# Fitting a helical minibinder to an ASCH domain

How do you grip a protein surface where prolines and other nonpolar side chains lie among amides, a hydroxyl and charged groups? Covering the nonpolar parts pays, but taking water away from a polar group costs energy unless it finds a new partner. That is the problem for our 77-residue minibinder, whose target is an ASCH domain-containing protein from Mycobacteriales.

Here is the target: MATVTLERAAVMSIHPQYASAIMQGKKTIEFRKRRLASDISTVWVYATAPIKRIVGSFTIKSTVELTPEAMWKEYGTSGCIDEDAFFAYYQSGQTAIGLLVEEFAPLDRPVLLGEILPSGVPPQSFAYVDNYQWPAAVV

And here is the starting binder: SMRRVLKKALKKLNKKLAKLQKEHKKLRKAGKKKEAKKVKEKIDEVFVKIFDAIFGYPGYRPGQEKKAAKRLEELAQ

Computed backbone of the complex, before any changes:
Amino acid sequence: MATVTLERAAVMSIHPQYASAIMQGKKTIEFRKRRLASDISTVWVYATAPIKRIVGSFTIKSTVELTPEAMWKEYGTSGCIDEDAFFAYYQSGQTAIGLLVEEFAPLDRPVLLGEILPSGVPPQSFAYVDNYQWPAAVV
Amino acid sequence: SMRRVLKKALKKLNKKLAKLQKEHKKLRKAGKKKEAKKVKEKIDEVFVKIFDAIFGYPGYRPGQEKKAAKRLEELAQ
Repeated sequence: MATVTLERAAVMSIHPQYASAIMQGKKTIEFRKRRLASDISTVWVYATAPIKRIVGSFTIKSTVELTPEAMWKEYGTSGCIDEDAFFAYYQSGQTAIGLLVEEFAPLDRPVLLGEILPSGVPPQSFAYVDNYQWPAAVV
Repeated sequence: SMRRVLKKALKKLNKKLAKLQKEHKKLRKAGKKKEAKKVKEKIDEVFVKIFDAIFGYPGYRPGQEKKAAKRLEELAQ
């Protein structure tokens, strides 16, 4: 009997500014407050208002965990975010999580959230979905 | 190439976005909330154009390259 799933994915709500920067290859790290579950290697990007669509996915090259100051020094230019906005995102003493973007794969067309997440309700940060339910590439 | 045309259109749209975001930031600092809201609506319009350019472009077919390039230029205006 095959396993229940080969892989899960995360669906992330990402502001259009940052979603478009990922899509254009300018933003190569996504800054977060919390690690994703260790089995997650794919992130589906839900671009928030005014776009309100799943636009594609990226694979995670690696996850880095640093102080906000160290994260900014090493990766700030890769994040496509103003310094003030970056530090406002983190509270004093909080660890910064960086998801290094390996590759972005756009969908042929943007899709409504309900096509991936049955509730149709945008996650505040992220939600997990079964990735194998998507058409897999047949190599 | 059509990828070069798309990149050029996106560069122009990103430049427009940066100008509007700078204006929006100045208006917010000055406490001019109504004016800042109007600029935010323009910012939203530019985001729509950026995503329209990215997703509308892959639908071109052989022989339609000039038509697709013109559409991208119009979006970037």

Every structure and every effect on binding that I describe is computed, with none measured in a laboratory.

At the start, the binder's second helix lays Asp44, Phe47, Val48, Phe51, Ile54 and Phe55 against the target, while its first helix makes mostly polar contacts. Each round puts one mutation into the best design so far, which I call the template, and is judged against it.

## The middle and far end of the second helix

We begin with Ile50Asp, and this binder should hold the target far less avidly than the template. The original isoleucine only grazes the target's Ser20 and Gln24. With aspartate, the binder cannot be placed on the target with any confidence, so we have no new contacts to read. Perhaps a charge is costly in this spot, or perhaps the isoleucine supports the binder's own fold.

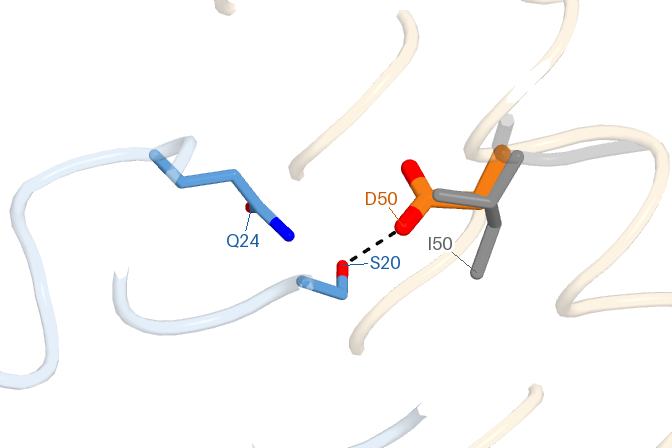
Ile50Asp beside the target's Ser20 and Gln24, with the old side chain in gray, the new one in orange and target residues in blue. Only one of the repeated predictions is pictured each time, with dashes for its possible hydrogen bonds; only those that persist from model to model count as bonds in the text.

Further along the helix, Phe55Met has essentially no predicted effect on binding. The phenylalanine rests against the target's Met23, Val55, Arg109 and Pro110. Methionine keeps those partners and adds the target's Leu107, while binder Ile54 picks up target Gln24. A flexible nonpolar chain seems a fair substitute for the ring, but a tie leaves the template unchanged.

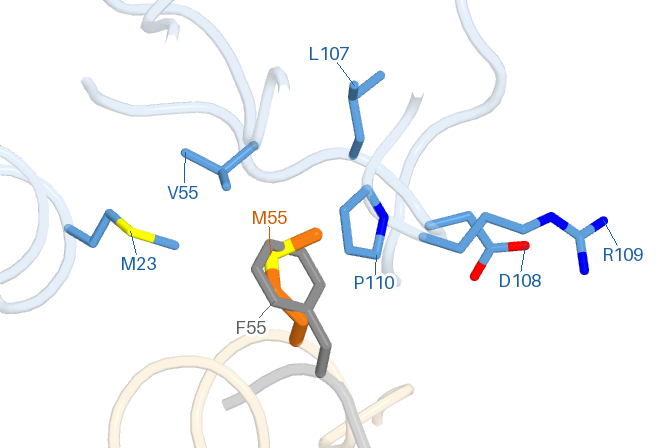
Phe55Met among the target's Met23, Val55, Leu107, Arg109 and Pro110.

At the same position, Phe55His is computed to be neutral for binding. The smaller, more polar ring gives up the target's Arg109 but still meets its Met23, Val55 and Pro110, which suggests that the arginine contact is dispensable.

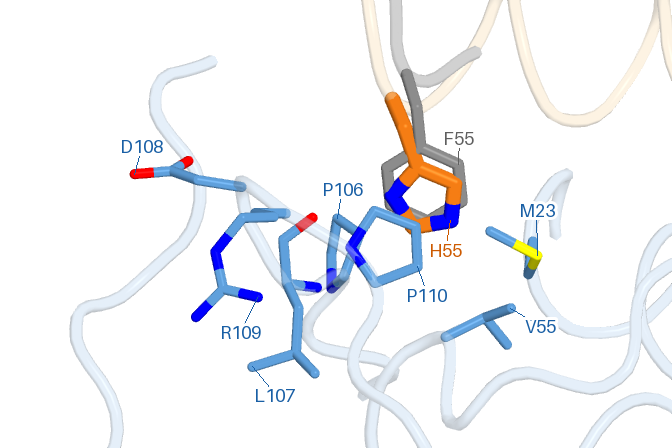
Phe55His with the target's Met23, Val55 and the stretch from Pro106 to Pro110.

Carrying Ile50His, the design is predicted to be a far weaker binder than the template. Histidine makes a hydrogen bond to the target's Ser20, which isoleucine hardly reaches, yet binder Phe47 loses target His15 and binder Phe51 loses target Ala19. I infer that fitting a polar ring here disturbs more packing than the hydrogen bond repays.

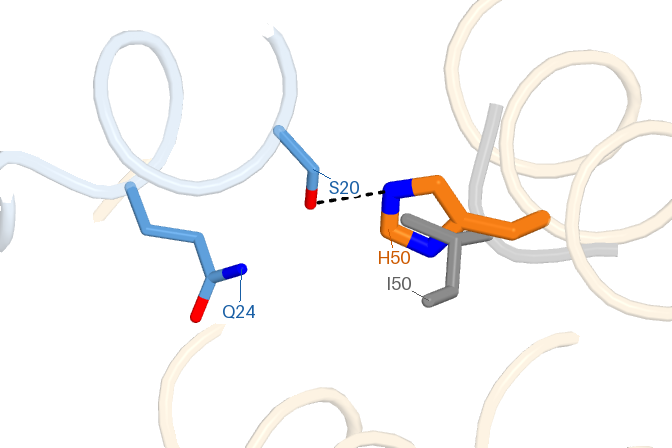
Ile50His next to the target's Ser20 and Gln24.

Following Phe55Lys, modelled binding is reduced. Of the ring's partners on the target, lysine keeps only Pro110, and the binder shifts its position. A charged tip is probably a poor match for the target's nonpolar Met23 and Val55.

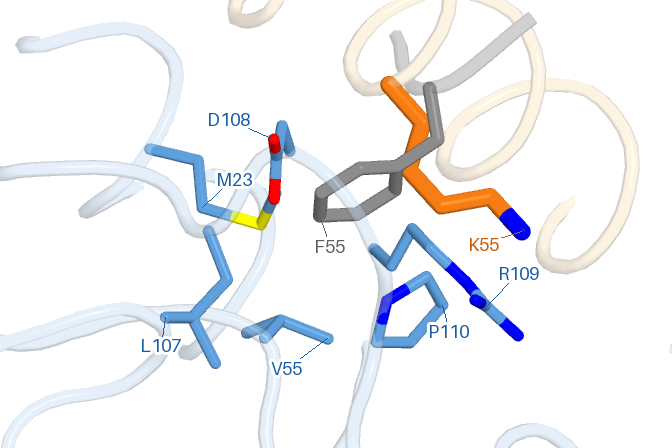
Phe55Lys with the target's Met23, Val55, Arg109 and Pro110.

The binder with Phe55Trp should bind less avidly than the template. Tryptophan retains the target's Val55, Arg109 and Pro110 and forms a hydrogen bond to the backbone of its Leu107, but it leaves target Met23. Lysine loses that methionine too, so the contact may matter.

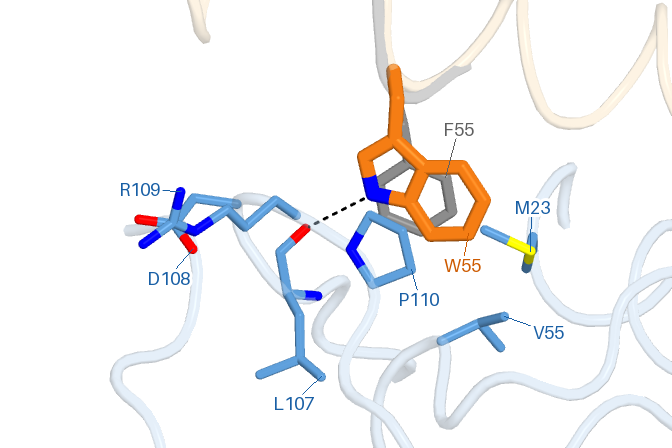
Phe55Trp with the target's Met23, Val55, Leu107, Arg109 and Pro110.

## Along the target's helix from Pro16 to Gln24

On the binder's first helix, Asn14Thr has no appreciable effect on predicted binding. Asparagine forms a hydrogen bond with the target's Gln24, whereas threonine makes no lasting contact. That bond is apparently worth little, perhaps because water serves the glutamine just as well.

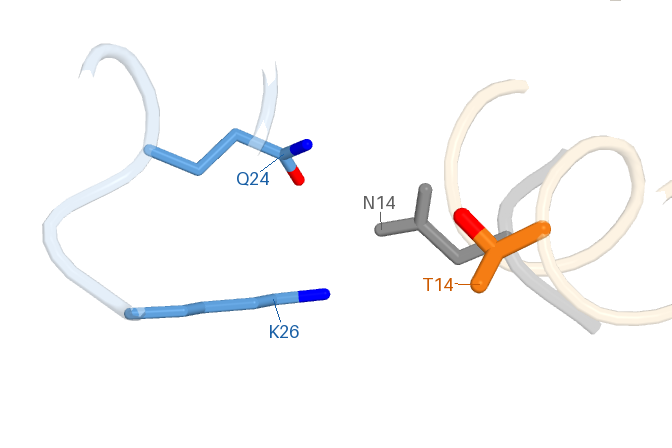
Asn14Thr near the target's Gln24 and Lys26.

Back on the second helix, Phe51Met is expected to be neutral for binding. The phenylalanine sits at the center of the interface, touching the target's Pro16, Ala19, Ser20, Met23, Ala47, Ile51 and Val55. Of these, methionine keeps just Ser20, Met23 and Ile51. The contacts do not explain why so much can be given up at so little cost.

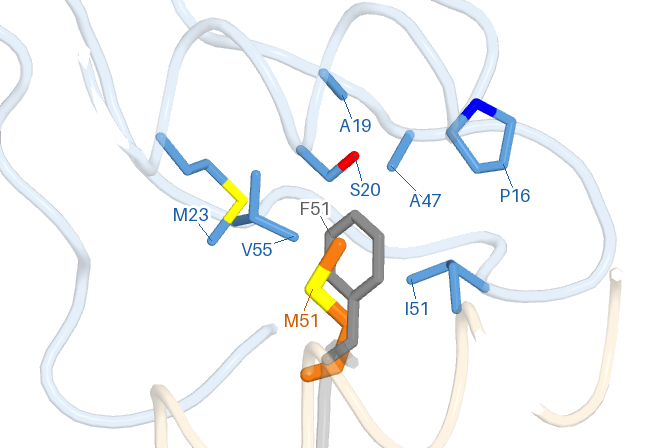
Phe51Met amid the target's Pro16, Ala19, Ser20, Met23, Ala47, Ile51 and Val55.

With Phe47Lys, one turn earlier, we have what is predicted to be a much weaker binder. The ring lies across the target's His15, Pro16 and Gln17. Lysine instead touches target Pro16 and Pro50, and binder Phe51 slips off target Ala19. The likely trouble is a charge placed where a nonpolar surface used to cover the start of the target's helix.

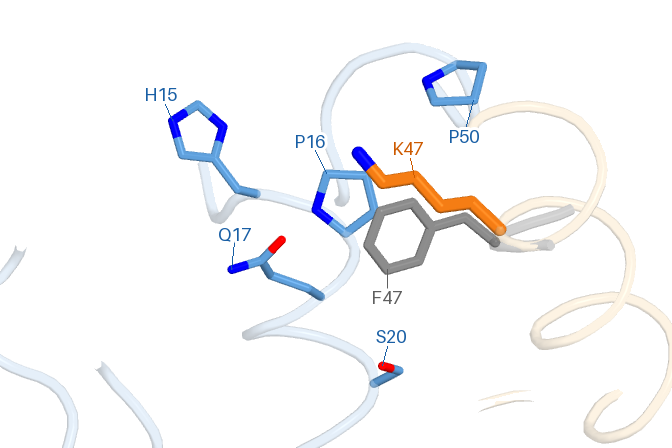
Phe47Lys with the target's His15, Pro16, Gln17 and Pro50.

After Gln21Arg, on the first helix, computed binding is about the same. Both glutamine and arginine form a hydrogen bond with the target's Gln17, so the extra length and charge seem to add nothing.

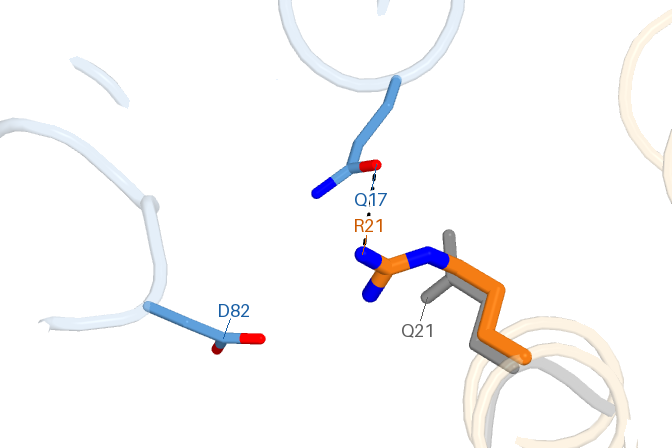
Gln21Arg near the target's Gln17 and Asp82.

Earlier in that helix comes Leu10Lys, and this binder should bind less avidly than the template. Leucine leans on the target's Gln24, while lysine finds no steady partner. Its charged end may prefer solvent, leaving the glutamine less well covered.

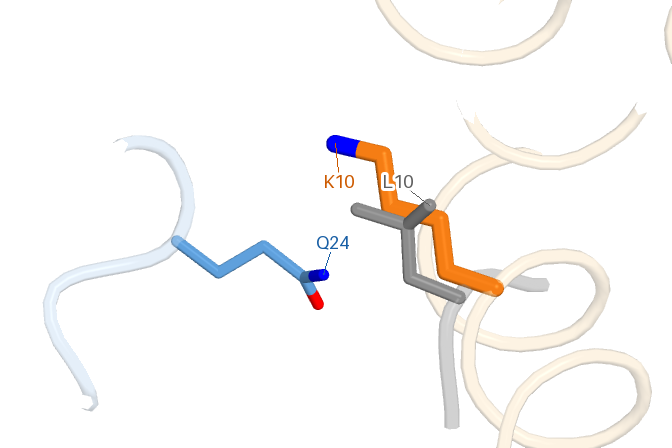
Leu10Lys beside the target's Gln24.

Ile54Arg, on the second helix, is predicted to weaken binding. Arginine touches the target's Met23 just as isoleucine does, but the binder's Leu10 and Asn14 both lose target Gln24, and its Phe47 loses target His15. A long, charged side chain here appears to unsettle how both helices sit.

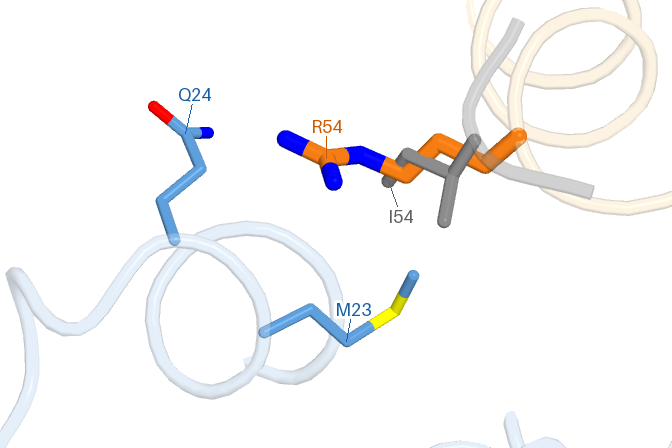
Ile54Arg with the target's Met23 and Gln24.

## Around the rim of the site

Val48Phe, also on the second helix, is neutral for modelled binding. Valine touches the target's loop at Pro50, and the larger ring extends to Ile51 in the same loop. Meanwhile binder Phe51 loses target Ala19, so the gain and the loss may cancel. Our template is still the starting design.

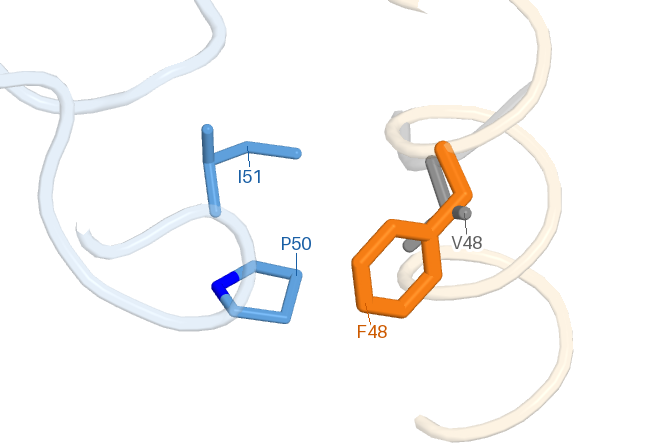
Val48Phe against the target's Pro50 and Ile51.

Carrying Pro58Val, the design is predicted to be a stronger binder, and it becomes the template. Proline, at the far end of the second helix, has no persistent contact with the target, whereas valine reaches the target's Pro106 and Asp108. That extra packing is a plausible cause. Replacing proline also restores a backbone NH and frees the local geometry, and this round cannot separate those effects.

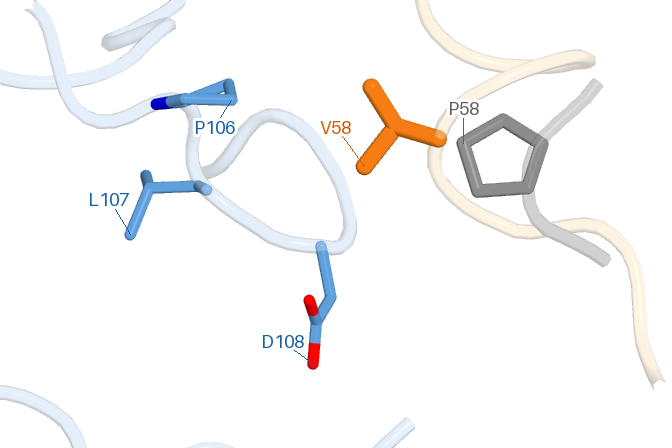
Pro58Val with the target's Pro106, Leu107 and Asp108.

Following Asp44Val, added to this new template, predicted binding falls sharply. Both side chains touch the target's Pro50 from the second helix, but with valine, binder Gln21 loses its hydrogen bond to target Gln17, binder Phe47 loses target His15, and binder Val48 loses target Pro50. Valine branches close to the backbone and has no charge, and either difference could alter how the helix is seated.

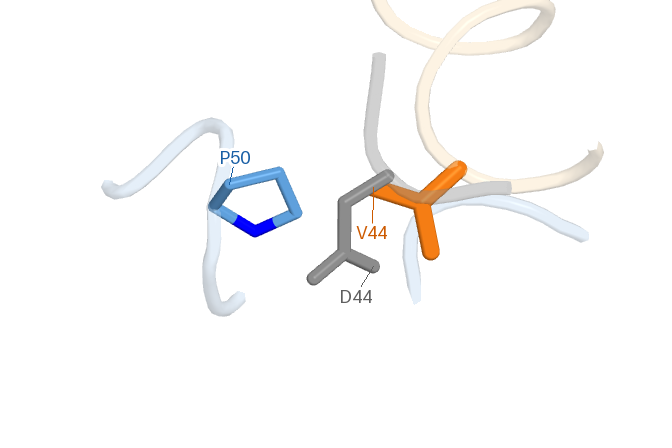
Asp44Val beside the target's Pro50.

The binder with Leu10Met should bind about as avidly as the template. Like leucine, and unlike the lysine we saw earlier, methionine stays against the target's Gln24, which fits a preference for a nonpolar chain here. Elsewhere, contact with target Asp108 passes from binder Val58 to binder Phe55. The template keeps its leucine.

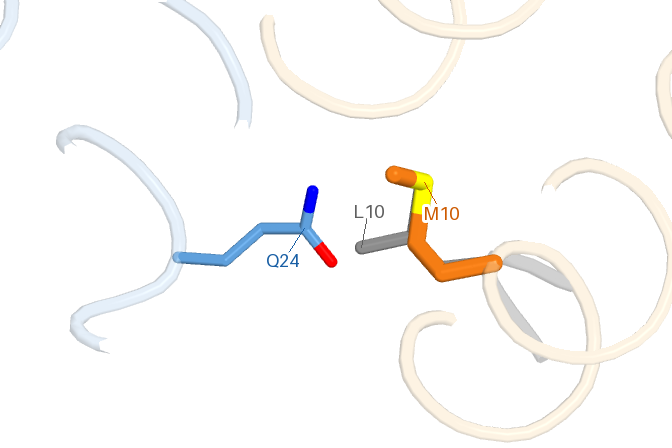
Leu10Met beside the target's Gln24.

Asp44Thr is expected to weaken binding. Threonine keeps the aspartate's contact with the target's Pro50, and binder Lys25 regains a salt bridge to target Asp82 that the starting design has. However, binder Phe47 again loses target His15. Threonine is polar but, like valine, branched and uncharged, so polarity alone does not seem to replace the aspartate.

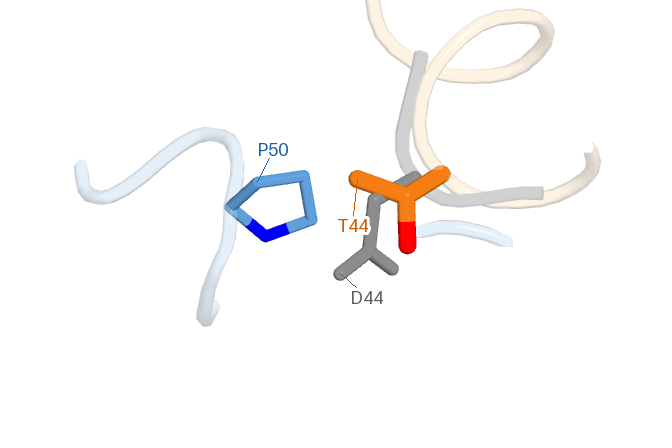
Asp44Thr beside the target's Pro50.

## The flanks of the central phenylalanine

Phe47Leu is predicted to be favorable for binding, and it joins Pro58Val in the template. Leucine keeps the target's Pro16 and Gln17 and releases its His15, while binder Lys25 gains salt bridges to target Asp82 and Asp84. A smaller nonpolar side chain may let the first helix settle toward those acids. Notice that the His15 contact also disappears in several losing rounds, so its loss alone is unlikely to explain them.

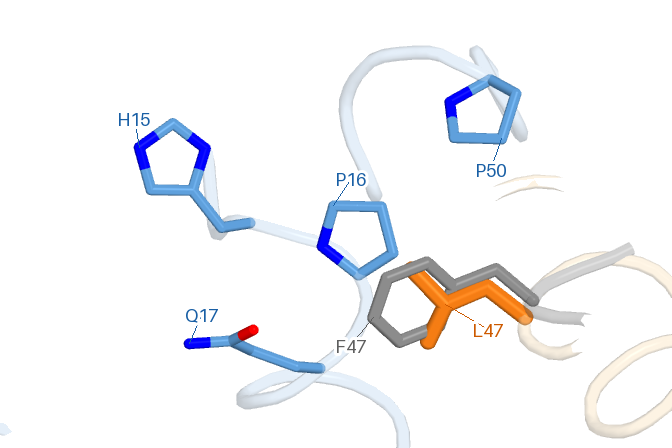
Phe47Leu with the target's His15, Pro16, Gln17 and Pro50.

With Phe55Leu, the same exchange two turns along, the design is expected to be a weaker binder than the template. Leucine holds the target's Met23 and Pro110 but loses its Val55 and Arg109, although binder Ile54 gains target Gln24. Since histidine manages without the arginine, falling short of the target's Val55 is the likelier cause.

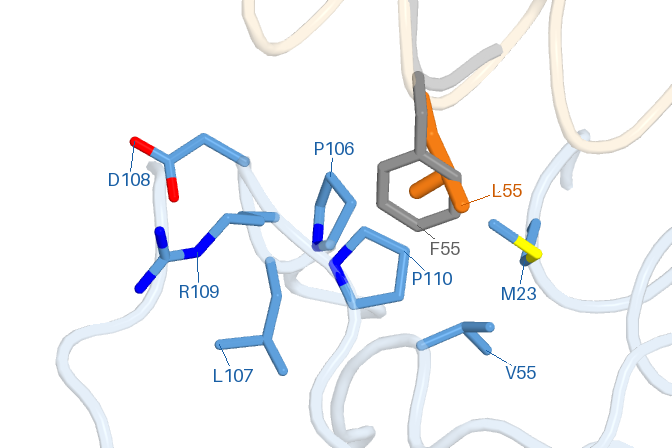
Phe55Leu with the target's Met23, Val55, Arg109 and Pro110.

## The whole interface

The best design overall is Phe47Leu + Pro58Val. It is predicted to bind far better than the starting design, and its interface is modelled with confidence.

Here is its sequence: SMRRVLKKALKKLNKKLAKLQKEHKKLRKAGKKKEAKKVKEKIDEVLVKIFDAIFGYVGYRPGQEKKAAKRLEELAQ

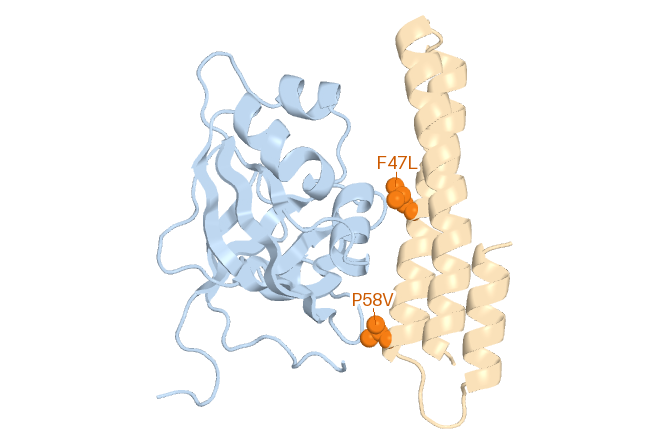
The final complex, with the target in pale blue, the binder in pale orange and the side chains of Phe47Leu + Pro58Val as orange spheres.

So what does this target want? The predictions favor a largely nonpolar face on the binder's second helix. At position 47, over the target's Pro16 and Gln17, they prefer leucine to phenylalanine. The central position 51 takes phenylalanine or methionine, position 48 takes valine or phenylalanine, and valine at 58 extends the face to the target's Pro106 and Asp108. Position 55 does best with a side chain that spans the target's Met23, Val55 and Pro110 together, as phenylalanine, methionine and histidine do and as leucine, tryptophan and lysine do not.

Around that face, the predictions favor keeping the binder's isoleucines at 50 and 54, its aspartate at 44, and leucine or methionine at 10. Binder Lys25 pairs with the target's Asp82 and Asp84, though no round tests it directly, and positions 14 and 21 tolerate the polar replacements tried.

They disfavor a positive charge at binder positions 10, 47, 54 and 55, aspartate or histidine at 50, and valine or threonine at 44. They also advise against trading packing for a hydrogen bond: where a new one arrives at the expense of nonpolar contact, at 50 or at 55, predicted binding falls.